# Shaping a minibinder against a GNAT acetyltransferase

Our target was a GNAT family acetyltransferase from Gammaproteobacteria: MRCDEFDLWADLSLNDYVEDLITNHRYSRKKAQVETSKSFKTALPAGINTPNNHFRTYEHDGQAAGYLWFSLEDNSAFLSDIILIPEFQGKGMGRDFIRAFLNELTSQGAYEVELRVSPDNQRALKLYKEFGFRITGFDMSLLLEPELSAIR

We began with this 65-residue minibinder: MPRLSDEELAAVRRELRKIVARVPTAYQRDRGIELARLVLANADKATPEQVQLARWNLQGLEAMQ

In silico complex, binder last:
Amino acid sequence: MRCDEFDLWADLSLNDYVEDLITNHRYSRKKAQVETSKSFKTALPAGINTPNNHFRTYEHDGQAAGYLWFSLEDNSAFLSDIILIPEFQGKGMGRDFIRAFLNELTSQGAYEVELRVSPDNQRALKLYKEFGFRITGFDMSLLLEPELSAIR
Amino acid sequence: MPRLSDEELAAVRRELRKIVARVPTAYQRDRGIELARLVLANADKATPEQVQLARWNLQGLEAMQ
């Protein structure tokens, strides 16, 4: 991934994180944007050069078709983001991109990879399960209001 | 601060990584601060890059308070 591709990817990734916070964590758009910006600075303080963090461009016919961000440390990986550009969606490229990623991790001696997927992203969840990913738990949220104690 | 085995410290780094990879809740932020401090307290068992990343993570998480 080149530096100009990193900035483009970061804008796309930030928007996806913002939408997840709005949809699944009930943030306002303004709060979601502020908190996502703070979180990206915390995770990637040196940008593309942040230690143990890796960025890949998936190319189709010499064109950027997708991007991913993962971390690899102690032979354990975490997939933080994977995006296909809209014109390349629905053509089986997501499966091919994930397969290439898993093959790279295996060749580097990684013994595990973890990820987090939004519950709204049923297509990705199905695809991850087909590769053998297992759900290890759920994180859940409830806004508490004065009348919640009356729920039966 | 407790002395950790190599395996325990790797687990600490893995948990810290997952916390900073998403927007943390207040609980996760406080947990992340604790984990970053554990890495720094065991810096002799970490690479210079791992130590630097833990320092940056600590600074960023503390700024969210």

The site offered acidic side chains (E73, D74, E112, E114), aromatic rings (Y17, F78), a helical stretch around S39 and T42, and a loop carrying P45 and P51. The binder met it with helix 1, the following loop and helix 3.

Nothing was tested at the bench: every structure and every effect on binding is a model's prediction. At each step, a script changed the baseline, meaning the best design so far. Changes always refer to binder residues.

## 1. R17→H and V20→H

We start in helix 1 with R17→H and V20→H. What followed was a large predicted loss of binding.

R17 had lain against the target's S71 and F78 and hydrogen-bonded to S76, while V20 touched its T42. Histidine offers neither arginine's reach nor valine's compactness, but the variant could not be placed reliably, so its contacts are unknown.

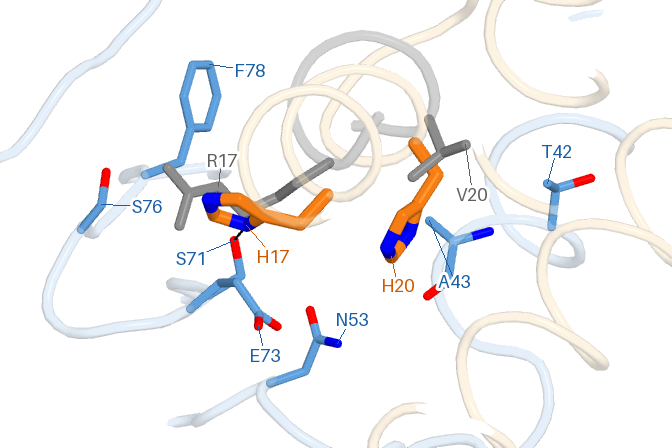
R17→H and V20→H near the target's T42, S76 and F78, with old side chains gray, new ones orange and target residues blue. Dashes in these pictures mark polar contacts in a single prediction; some don't hold up in repeat predictions, and the text doesn't count them.

## 2. P24→T and N57→Q

The variant with P24→T and N57→Q was expected to bind on par with the baseline.

In the loop, proline had only grazed the target's S39; threonine reached its H25 and made a backbone hydrogen bond to Y27. In helix 3, glutamine lost asparagine's bond to the target's T42 backbone. Gains and losses may have cancelled.

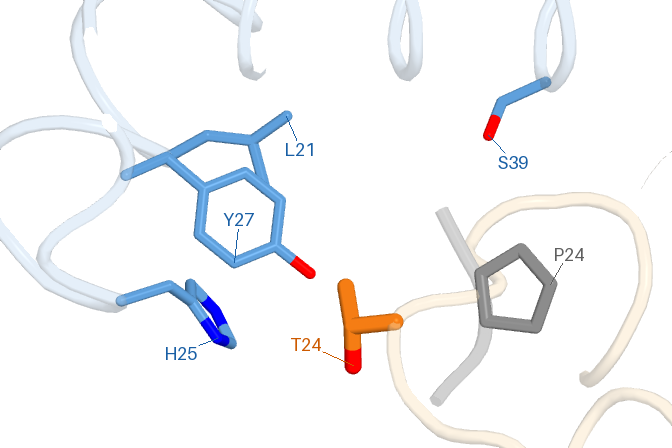
P24→T with the target's H25, Y27 and S39.

## 3. A10→V and K18→Y

Against the baseline, A10→V and K18→Y in helix 1 left predicted binding about the same.

Valine, like alanine, rested on the target's D74. Tyrosine stayed against the target's F78 but traded lysine's salt bridge with E114 for a hydrogen bond to D139. The binder's R17 picked up E114, perhaps compensating.

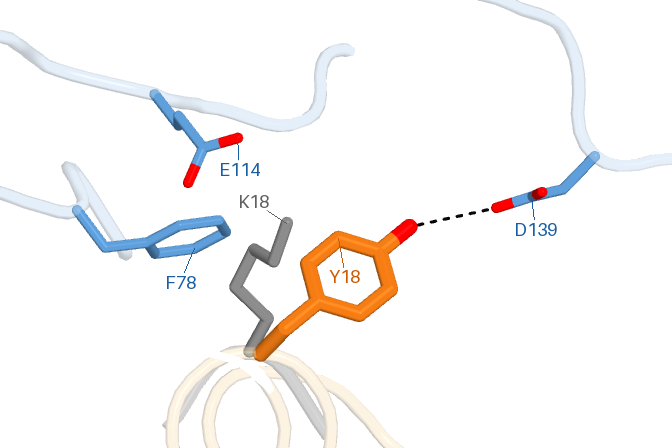
K18→Y with the target's F78, E114 and D139.

## 4. R17→N and R22→K

Next came R17→N and R22→K, with no net effect on modelled binding.

Asparagine gave up arginine's bonds to the target's S76. Lysine kept the loop's backbone bond to the target's S39 but lost the D20 salt bridge and the contacts with Y17 and R116. Leaving the positively charged R116 may have offset some of the cost.

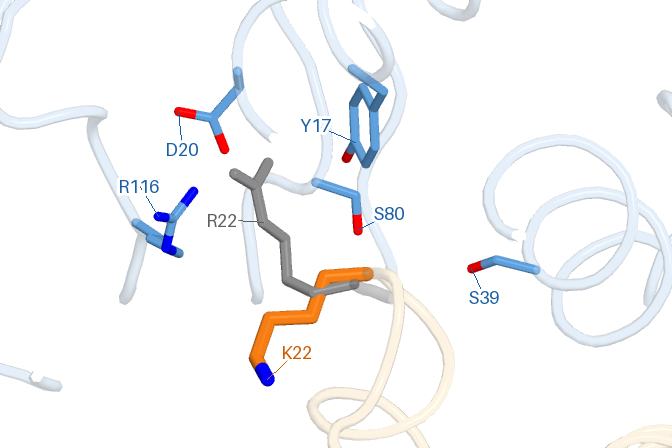
R22→K with the target's Y17, D20, S39 and R116.

## 5. A21→G and L53→F

The variant carrying A21→G and L53→F was predicted to bind more weakly than the baseline.

At the end of helix 1, glycine lost alanine's contact with the target's F78 and its backbone bond to Y17. In helix 3, phenylalanine settled on the target's T50, which leucine had only brushed, while the binder's W56 lost P51. A looser helix end or an intrusive ring could be responsible.

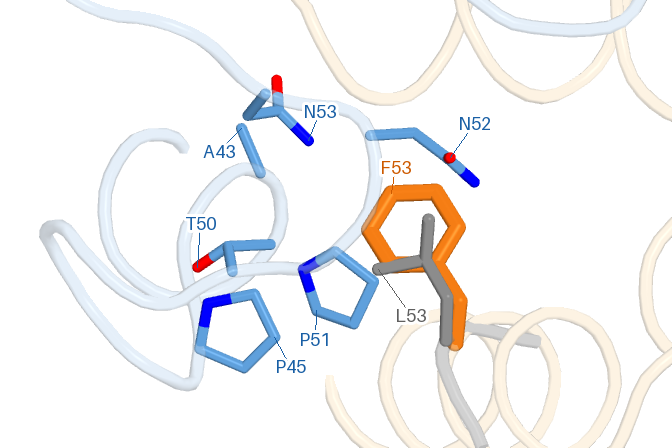
L53→F with the target's T50, P51 and N52.

## 6. A10→Q and P24→E

With A10→Q and P24→E, the binder was predicted to be neither better nor poorer.

Glutamine stayed on the target's D74. Glutamate gained hydrogen bonds to the target's H25 and Y27 and a salt bridge with R116, but approached the negative D20. Notice that extra contacts need not add up to a gain.

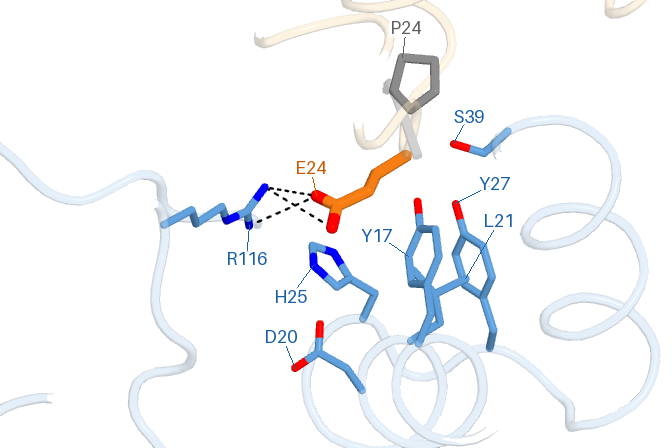
P24→E with the target's D20, H25, Y27 and R116.

## 7. A21→G and L61→S

The binder was changed by A21→G and L61→S. Predicted binding fell sharply.

No dependable pose emerged. A21 had touched the target's F78, and L61, in helix 3, its T42. The same glycine accompanied a smaller loss in step 5, which casts suspicion on replacing the hydrophobic leucine with a small polar residue.

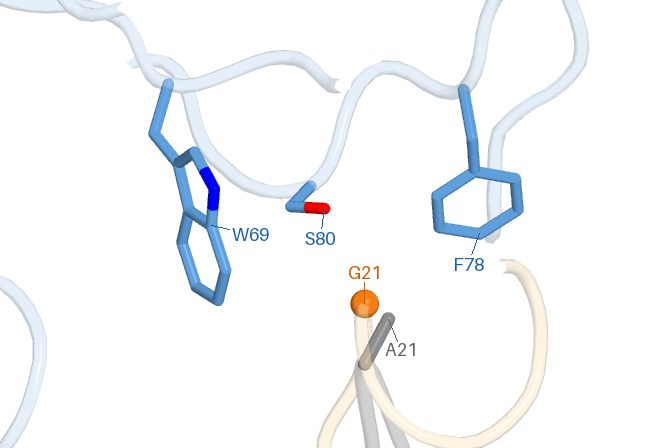
A21→G with the target's W69, F78 and S80.

## 8. V20→M and E49→Y

For V20→M with E49→Y, the expectation was weaker binding than the baseline.

Methionine extended valine's contact from the target's T42 to A43. Tyrosine, early in helix 3, lay on the target's P51 just as glutamate had. The contacts do not explain the decline.

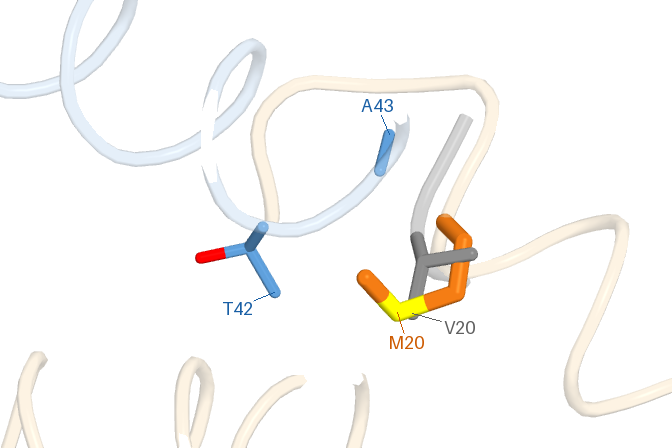
V20→M with the target's T42 and A43.

## 9. V23→H and Q50→E

Against the baseline, V23→H and Q50→E were predicted to make a poorer binder.

Valine had nestled against the target's L21, E35 and S39; histidine left S39 and bonded to Y17 and Y27. In helix 3, glutamate lost glutamine's hydrogen bond and packing with the target's E73, plausibly because two carboxylates repel.

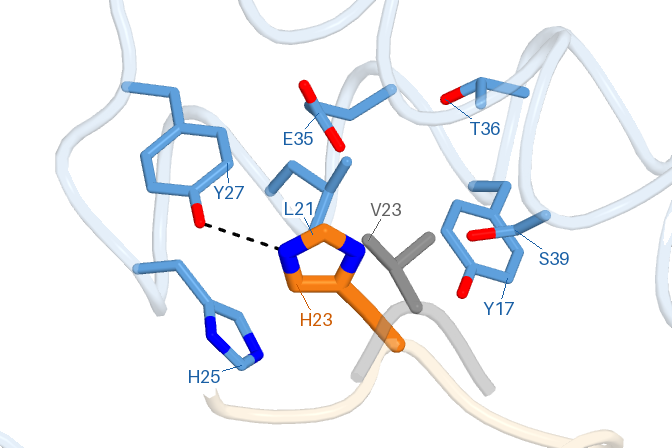
V23→H with the target's Y17, L21, Y27 and E35.

## 10. R22→L and E49→Y

Then came R22→L and E49→Y, and modelled binding was impaired.

Leucine kept the backbone bond to the target's S39 and touched F78 and R116, but could not form the D20 salt bridge. Tyrosine again sat on the target's P51. Its presence in step 8 as well makes it a suspect, though it was never tried alone.

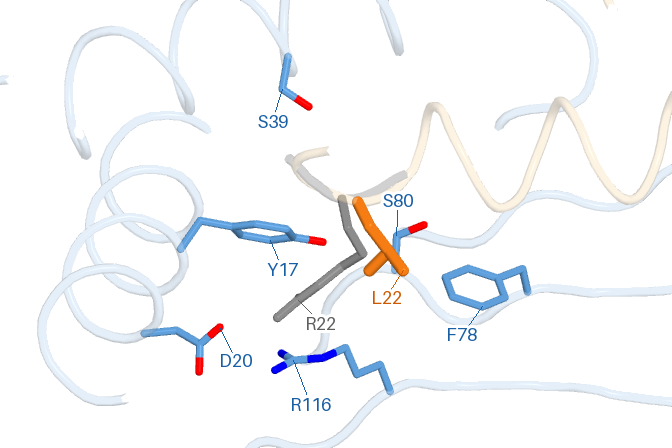
R22→L with the target's D20, S39, F78 and R116.

## 11. A10→I and N57→K

The variant with A10→I and N57→K was expected to bind more strongly than the baseline.

Isoleucine put a larger side chain on the target's D74, while lysine lost the bond to its T42 backbone. Elsewhere, binder R17 gained a salt bridge to target E114, binder Q50 bonded to D74, and binder L53 settled on P51. The interface may have seated better overall, though neither change can take sole credit. Both were carried forward.

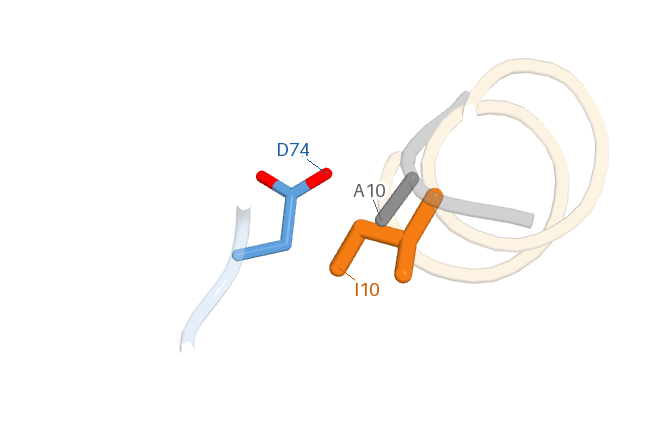
A10→I with the target's D74.

## 12. R14→L and L61→A

R14→L and L61→A were predicted to leave a far poorer binder than the new baseline.

The model found no convincing arrangement. In helix 1, R14 had been bonding to the target's Y111 and E112, which leucine's side chain cannot do. L61 only skimmed the target's T42, yet shrinking it again coincided with a large loss; perhaps it supports the binder's own fold.

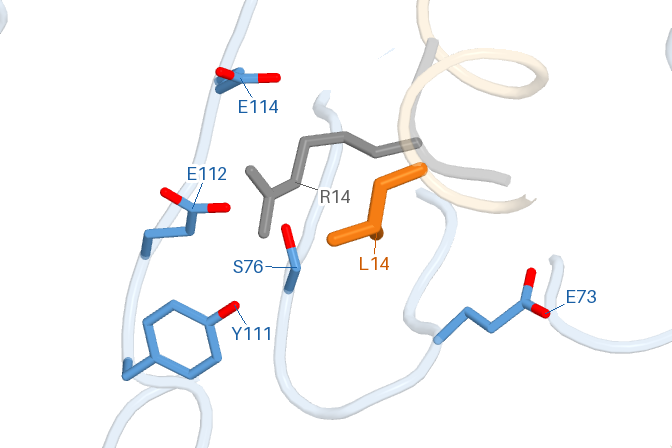
R14→L with the target's Y111, E112 and E114.

## 13. E49→D and K57→D

Helix 3 was changed by E49→D and K57→D. Computed binding stayed roughly level.

D49 kept the contact with the target's P51, and D57, like lysine, hardly reached its T42. Tolerating a charge reversal suggests that position 57 did not need a positive charge.

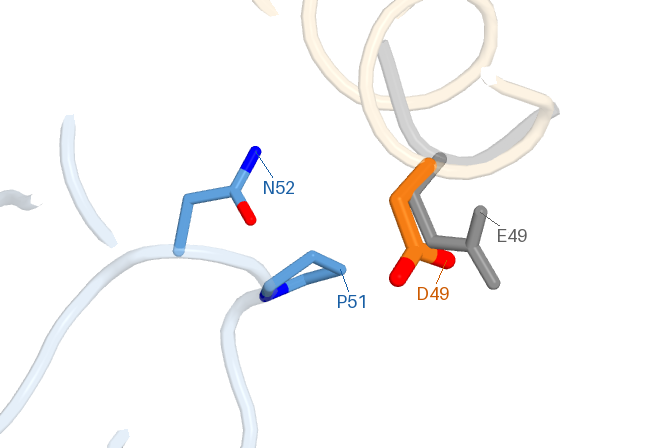
E49→D with the target's P51 and N52.

## 14. Q50→Y and L53→R

The variant with Q50→Y and L53→R was expected to bind much more weakly than the baseline.

Q50 had hydrogen-bonded to the target's E73 and D74, and L53 had fitted against its P51 and N52. Larger side chains may have crowded this corner, but without a trustworthy pose that remains a guess.

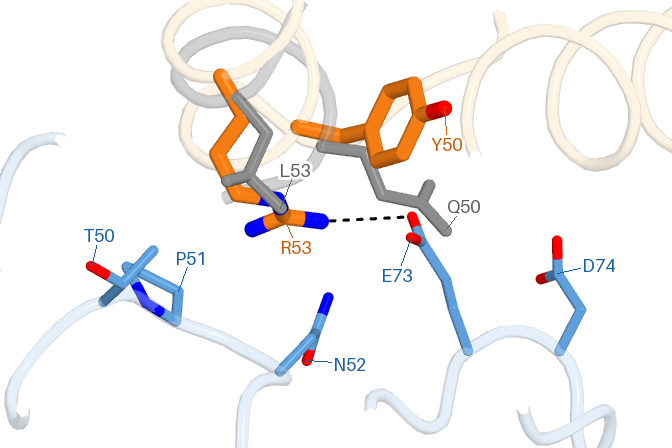
Q50→Y and L53→R with the target's P51, N52, E73 and D74.

## 15. Q28→E and A46→S

Against the baseline, Q28→E and A46→S were predicted to make a better binder.

Neither position, one in helix 2 and one in a loop, touched the target steadily before or after, and binder V23 lost the target's L21. Contacts leave this gain unexplained; an effect on the binder's own structure is possible. Both changes were kept.

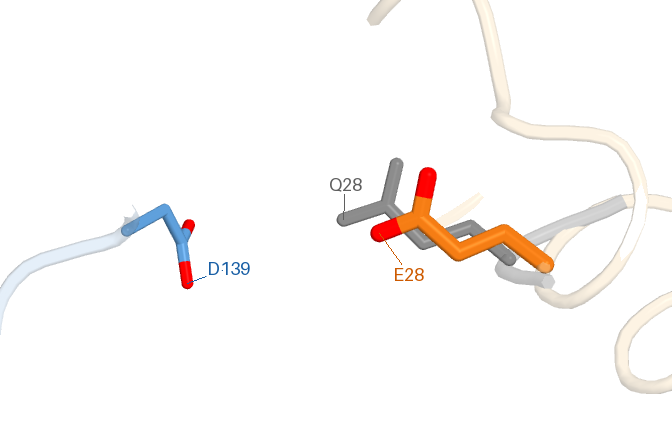
Q28→E with the target's D139.

## 16. I10→M and R14→N

Helix 1 received I10→M and R14→N, with little net effect on predicted binding.

Methionine still rested on the target's D74. Asparagine lost arginine's salt bridge to the target's E112, and binder R17 let go of F78 and E114. Those contacts were apparently dispensable here, so losing R14's charge probably does not explain step 12 by itself.

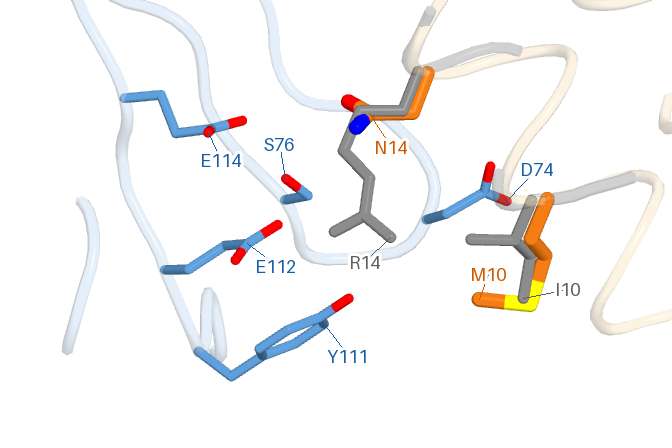
I10→M and R14→N with the target's D74, E112 and E114.

## 17. R17→I and R22→E

With R17→I and R22→E, expected binding was far weaker than the baseline.

No pose was credible. Isoleucine could not reproduce R17's side-chain bonding to the target's S76 and E114. Glutamate would put a negative charge where R22 had paired with the target's D139. Since step 4 tolerated replacing both arginines, the particular replacements probably mattered.

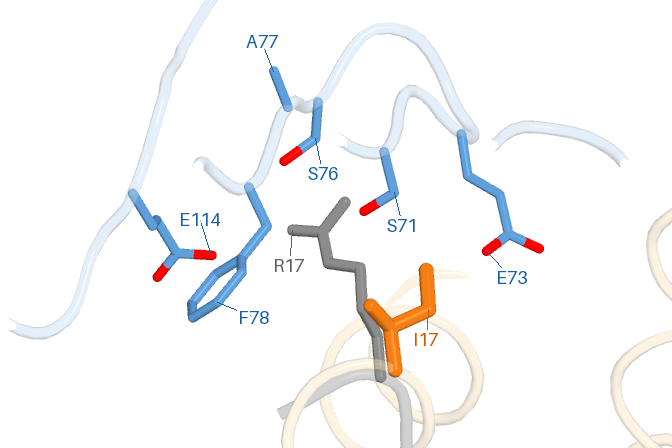
R17→I laid onto the earlier design's pose, with the target's S76, F78 and E114.

## What this target wants

The best design combined A10→I, Q28→E, A46→S and N57→K, and was predicted to bind far better than the start, with a confidently modelled interface.

Its sequence was: MPRLSDEELIAVRRELRKIVARVPTAYERDRGIELARLVLANADKSTPEQVQLARWKLQGLEAMQ

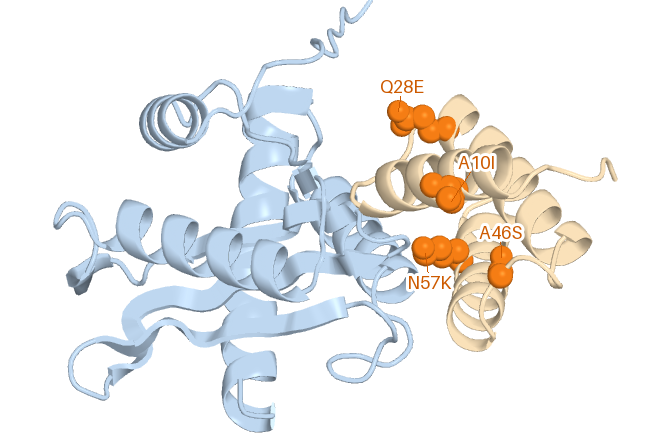
The final complex, with the target pale blue, the binder pale orange and side chains that differ from the start as orange spheres.

The predictions favor a positively charged helix 1 facing the target's acidic patch: binder R13 pairs with D74, R14 with E112, and R17 and K18 with E114. Some of these pairings proved replaceable, with asparagine tolerated at 14 and 17 and tyrosine at 18. In the loop, they favor arginine or lysine at 22, whose backbone bonds to the target's S39.

They also favor modest hydrophobic side chains: isoleucine or methionine at 10, and the binder's V20, A21 and V23 against the target's T42, F78 and Y17, respectively. In helix 3, neutral Q50 suits the target's E73 and D74, L53 and W56 cover its P51 loop, and M64 rests on its K38. Binder positions 24 and 57 appear permissive.

Because changes came in pairs, the warnings are inferences. The predictions argue against shrinking the binder's A21 or L61, enlarging V20, V23 or L53, and placing histidine or isoleucine at 17, leucine or glutamate at 22, tyrosine at 49, or glutamate or tyrosine at 50.